Replacements in an antibody Fv against the DivIB POTRA domain

The starting design is an antibody Fv modelled against the POTRA domain of the cell division protein DivIB from Paenibacillus polymyxa, with loops from both VH and VL resting on the target. Every structure and binding outcome here comes from computational prediction, not measurement.

Target: SRVSEIRFDGNVFSTRDQLLNRSGLAVGDQYFGVSSSDISEKLREIQSIQQVTVDKQFPGIIAIHIKEF

Starting design: VH: EVQLVESGGGLVQPGGSLRLSCAASGFTFSDYLMNWVRQAPGKGLEWVGQIDTEEDDGTTHYAESVKGRFTISRDDSKNSLYLQMNSLKTEDTAVYYCARLDVDISGTIDYWGQGTTVTVSS VL: DIVMTQTPLSLSVTPGQPASISCKSSQSLEQYDGGYDLNWVLQKPGQSPQRLIYEGSNRFSGVPDRFSGSGSGTDFTLKISRVEAEDVGVYYCMQQYDEFTFGQGTKLEIK

Numbering is sequential along each chain, with no antibody scheme. VH L33, L101 and V103 pack around target F32. VH E55 hydrogen bonds to target S35 and S37, while VH D56 bonds to target S36 and forms a salt bridge with target K56. The backbone of VH I105 and S106 bonds to target Q30.

VL Q31, D37 and Q96 hold the start of the target chain, at S1 and R2. VL Y32 lies against target S4 and V27, and VL E55 makes a salt bridge to target R2 and a hydrogen bond to target Q30.

Following VH L101F + VL D33S, the complex shows impaired predicted binding. The leucine packs against target F32, and the aspartate only grazes target R2. The mutant cannot be placed reliably, so neither replacement can be singled out. The starting design remains the incumbent, the best so far.

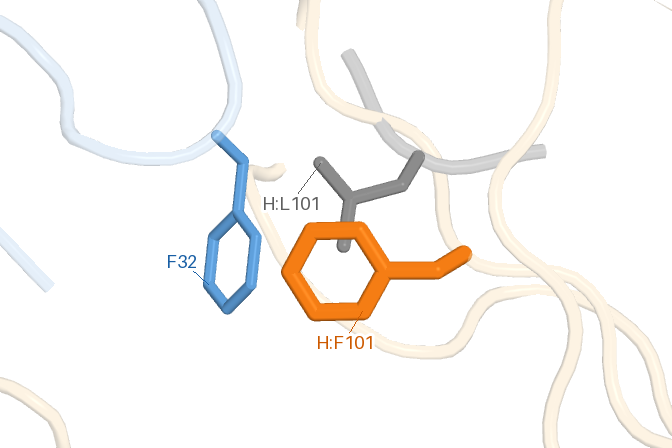
VH L101F beside target F32, with the old side chain gray, the new one orange and the target's residues blue. Here and below, any dashes link polar atoms that lie close in one sampled model; the text goes by what most predictions agree on, which may be fewer bonds.

The predicted effect of VH V103Q on binding is negative. A compact hydrophobic contact with target F32 gives way to a longer, polar side chain, but without a dependable pose the cause stays open.

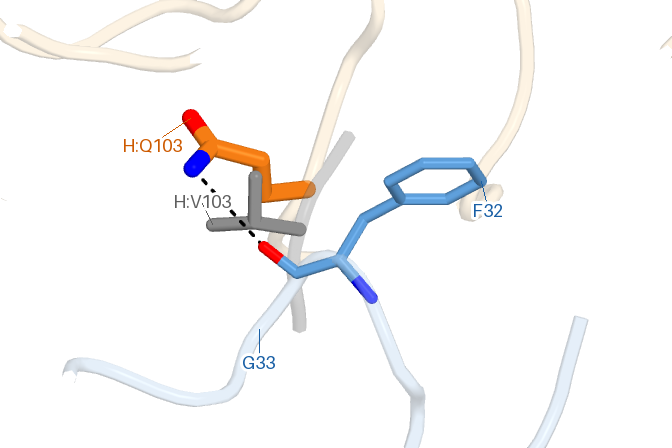
VH V103Q with target F32 and G33.

Where VH E55Y + D56N is made, modelled affinity climbs. In CDR-H2, the glutamate's bond to target S35 and the aspartate's salt bridge to target K56 disappear. VH Y55 instead pairs backbone to backbone with target S37, and VH N56 bonds to the backbone of target V34 and S36 as well as the S36 side chain. Asparagine can donate hydrogen bonds where aspartate cannot, which may help, though neither replacement is tested alone. Elsewhere, VL Y32 gains packing against target R2 and G28, and VL F100 against target F32. This mutant becomes the incumbent.

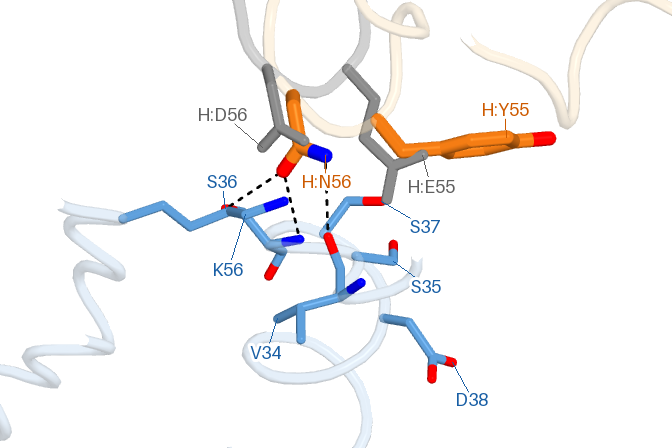
VH E55Y + D56N with target V34 through D38 and K56.

If VL Q31E is introduced, the computed verdict is severe impairment. The glutamine lies against target S1 and R2 and bonds to the R2 backbone. Glutamate has a similar shape, but is charged and lacks the amide donor. Either difference could matter, and there is no trustworthy pose to check.

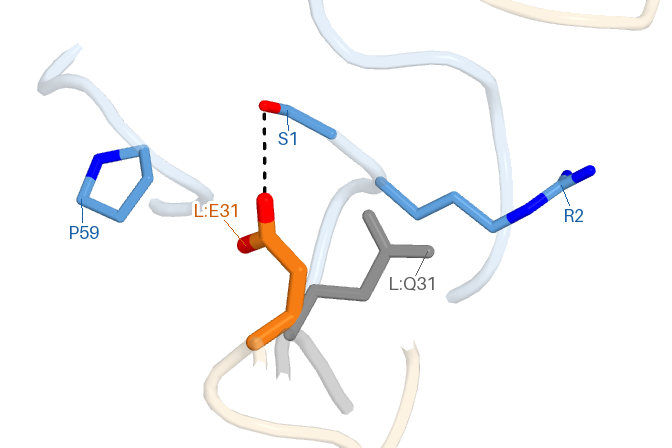
VL Q31E with target S1, R2 and P59.

Against the incumbent, VL Y32F is predicted to make a poorer binder. Without its hydroxyl, the ring still meets target S4 and G28 but trades contact with target R2 for V27. Reduced packing on that arginine may be the cost.

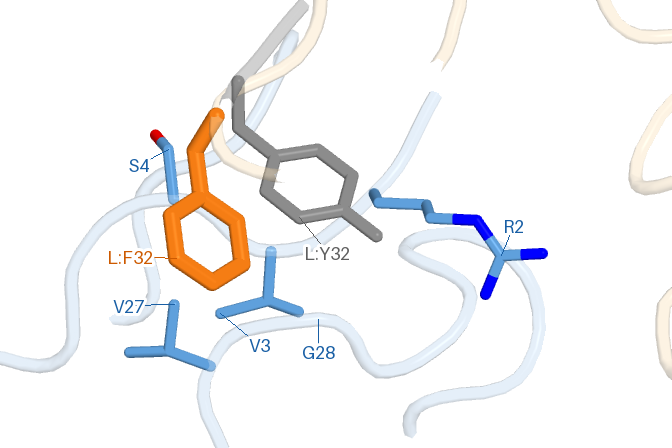
VL Y32F with target R2, V3, S4, V27 and G28.

Following VL Y32N + E99F, predicted binding is greatly impaired. The first replacement removes the ring lying on target R2, S4 and G28, and the second adds a ring where glutamate only brushes target F58. Lost packing is plausible, but the mutant has no reliable pose and the two effects cannot be separated.

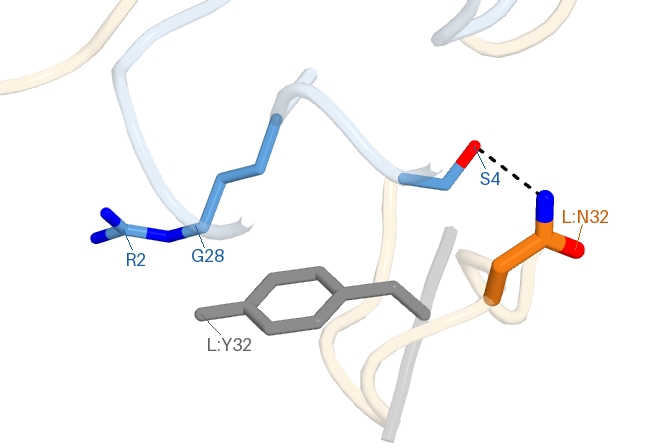
VL Y32N with target R2, S4 and G28.

The modelled effect of VL Y32F + G35I on binding is positive. VL F32 keeps the tyrosine's contacts with target R2, S4 and G28 and adds V27. VL I35 packs against target R2, where glycine has no lasting contact. Since VL Y32F alone does worse, the isoleucine makes the difference in this pair, probably by supporting the arginine's aliphatic stem. Both replacements are carried forward.

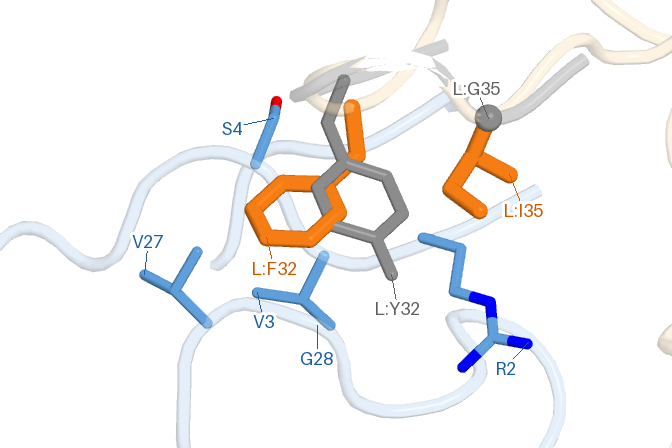
VL Y32F + G35I with target R2, V3, S4, V27 and G28.

Where VH Y55T is made, predicted affinity is roughly preserved. Threonine retains the backbone pairing with target S37 and adds a hydrogen bond to target S35. This suggests that the main chain matters more here than the ring. The incumbent keeps its tyrosine.

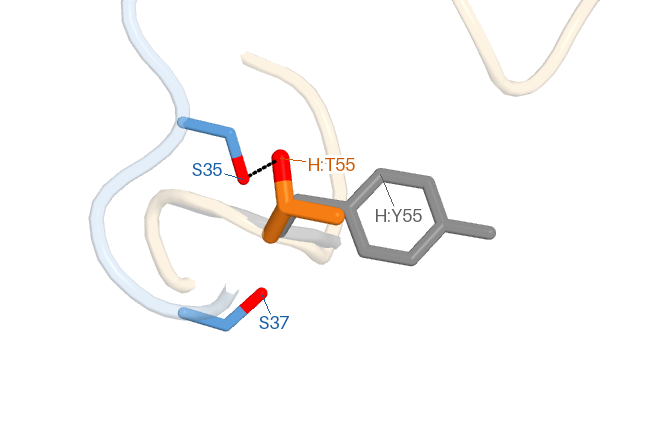
VH Y55T with target S35 and S37.

If VH D57G + VL Q96N is introduced, the expected verdict is much weaker binding. Neither residue at VH 57 holds the target, and VL 96 keeps its backbone bond to target S1. The losses lie elsewhere: VH Y55 releases target S37, and VL Q31 loses its bond and packing with target R2. A more flexible glycine or a shorter amide might shift the loops, but the blame cannot be divided.

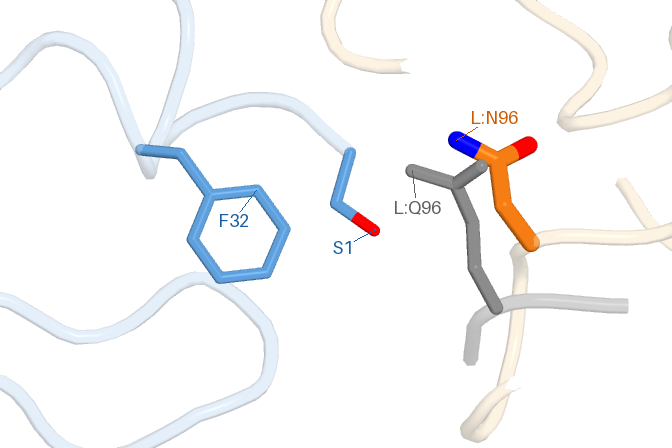
VL Q96N with target S1 and F32.

Against the incumbent, VH S106R + VL D98Y is predicted to make a far poorer binder. At this stage the serine only skims target Q30, as the aspartate does target F58. Both replacements add bulk and alter charge, but no credible pose emerges, and those faint contacts do not explain the drop.

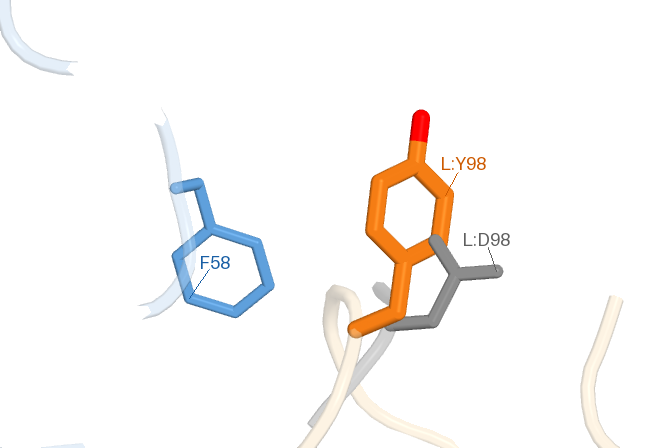
VL D98Y near target F58, with the mutant laid onto the earlier design's pose.

Following VH N56T, the modelled complex shows sharply impaired binding. The asparagine's bonds to target V34 and S36 vanish, and threonine finds no stable contact, perhaps because its short, branched side chain cannot reach. VH Y55 also loses target S37, VL Q31 loses target P59, and VL F100 loses target F32, suggesting that the asparagine helps seat the whole Fv.

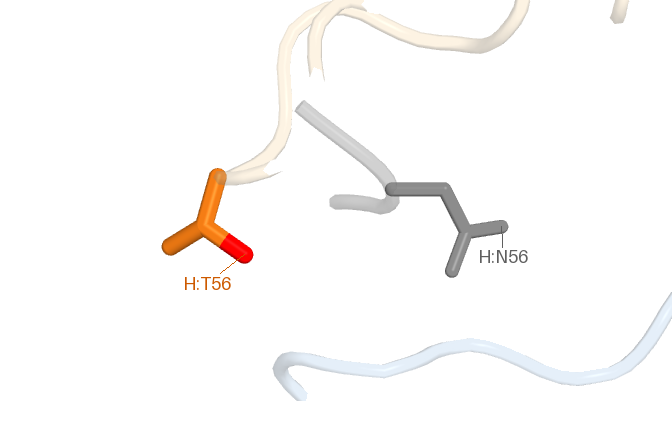
VH N56T, with the old binder laid onto the new pose and no target residue close enough to draw.

The computed effect of VH L33Q + VL Y97F on binding is negative. Glutamine still packs against target F32, though it is a more polar partner than leucine. At VL 97, glancing contact with target F58 and P59 narrows to P59. VH D52 gains a salt bridge to target K56 and VH N56 packs against that lysine, but VL Q31 leaves target P59 and VL F100 leaves target F32. Those losses may outweigh the gains, whichever replacement causes them.

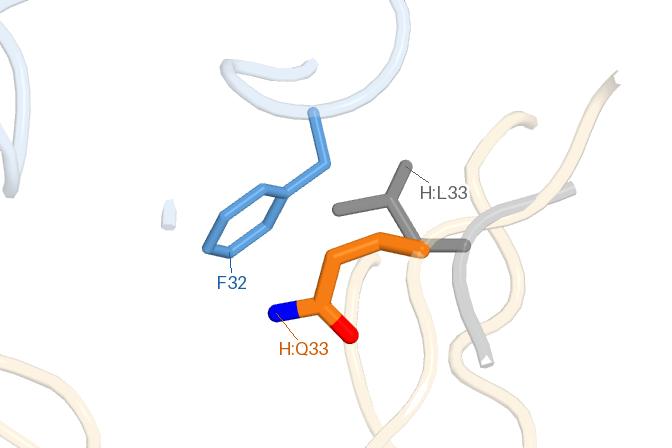
VH L33Q with target F32.

Where VL Y97R is made, predicted affinity climbs. Tyrosine hardly reaches target F58 and P59, whereas arginine packs against P59, which VL Q31 gives up. The long, flexible side chain seems to help through reach, since no new salt bridge appears. This mutant is the new incumbent.

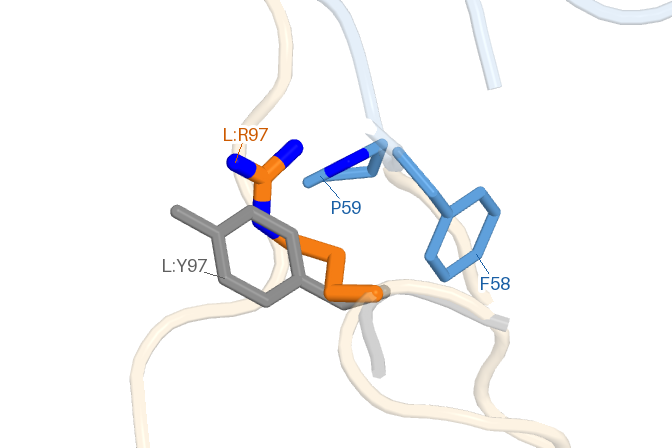
VL Y97R with target F58 and P59.

If VL F100L is introduced, the predicted verdict is impairment. Phenylalanine packs against target F32, and leucine fails to maintain that contact. Being hydrophobic is apparently not enough without the ring's size or shape.

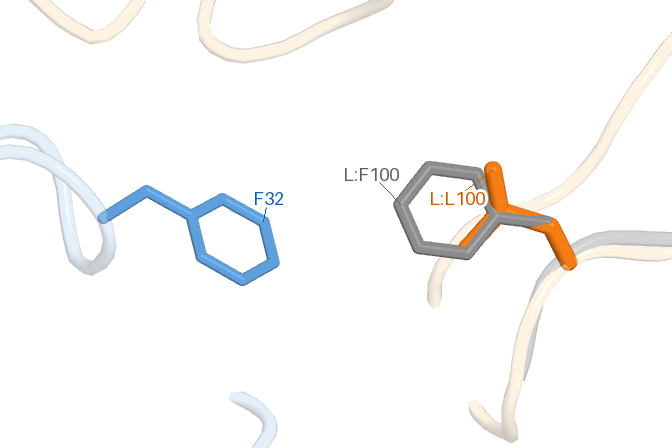
VL F100L with target F32.

Against the incumbent, VH V103W is predicted to leave binding about unchanged. Tryptophan keeps the valine's contact with target F32 and extends to G33. There seems to be room for bulk but little reward for it, and valine stays.

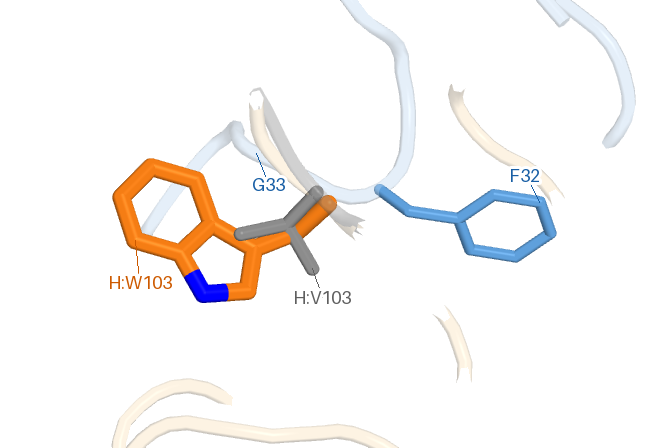
VH V103W with target F32 and G33.

Following VH V103N, computed binding is essentially unchanged. Asparagine also covers target F32 and G33, while VL E55 gains a bond to target Q30 and VL F32 loses its packing on target R2. Polarity alone therefore cannot explain the earlier glutamine result, which comes from a different background. The incumbent stands.

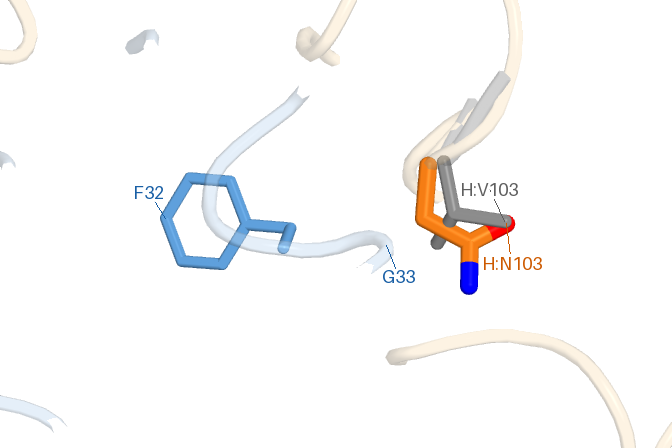
VH V103N with target F32 and G33.

The predicted effect of VH L101I + V103W on binding is strongly negative. Both positions still touch target F32, and tryptophan adds G33, but VH Y55 loses a backbone bond with target S36. Because the tryptophan alone is neutral, suspicion falls on the isoleucine or the combination. Branching nearer the backbone may alter how the loop fits around the target's ring.

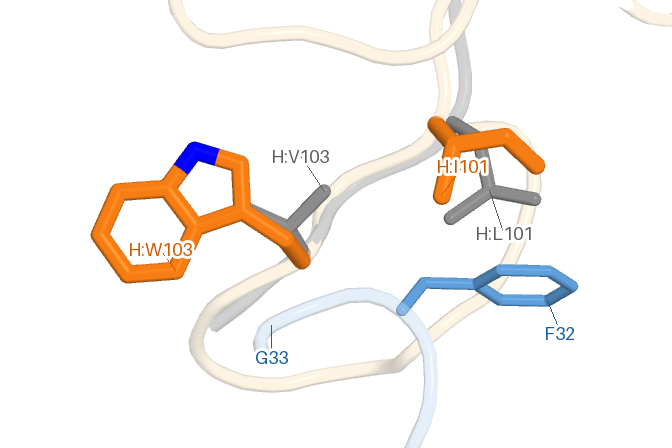
VH L101I + V103W with target F32 and G33.

The best design overall carries VH E55Y + D56N and VL Y32F + G35I + Y97R. It is predicted to bind far better than the start, with a confidently modelled interface.

Final design: VH: EVQLVESGGGLVQPGGSLRLSCAASGFTFSDYLMNWVRQAPGKGLEWVGQIDTEYNDGTTHYAESVKGRFTISRDDSKNSLYLQMNSLKTEDTAVYYCARLDVDISGTIDYWGQGTTVTVSS VL: DIVMTQTPLSLSVTPGQPASISCKSSQSLEQFDGIYDLNWVLQKPGQSPQRLIYEGSNRFSGVPDRFSGSGSGTDFTLKISRVEAEDVGVYYCMQQRDEFTFGQGTKLEIK

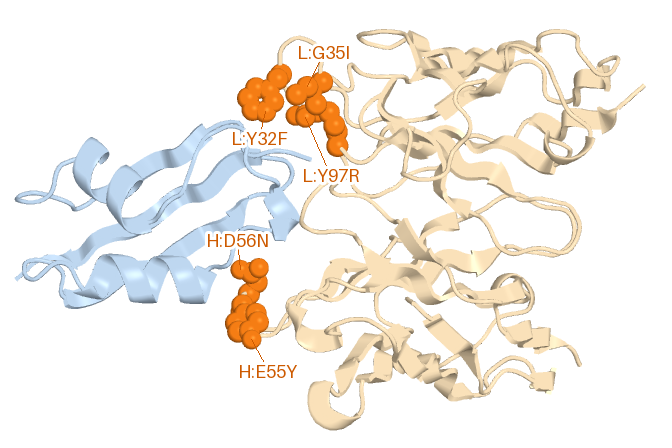
The final complex, with the target pale blue, the binder pale orange and side chains that differ from the start as orange spheres.

The predictions favor a hydrophobic surround for target F32, with leucines at VH 33 and 101 and phenylalanine at VL 100, although the leucines are only tested in paired replacements. Along target V34 to S37 they favor hydrogen bonds to the backbone, from asparagine at VH 56 and the main chain of VH 55. There is latitude at VH 55, which accepts tyrosine or threonine, and at VH 103, which accepts valine, tryptophan or asparagine.

Around target S1 and R2, they favor a neutral glutamine at VL 31 and an aromatic ring at VL 32 backed by isoleucine at VL 35, with the polar contacts of VL D37, E55 and Q96 in place. Arginine at VL 97 supplies the reach to target P59. They argue against glutamate at VL 31, threonine at VH 56, glutamine at VH 103, leucine at VL 100, and removing the VL Y32 hydroxyl without the supporting isoleucine.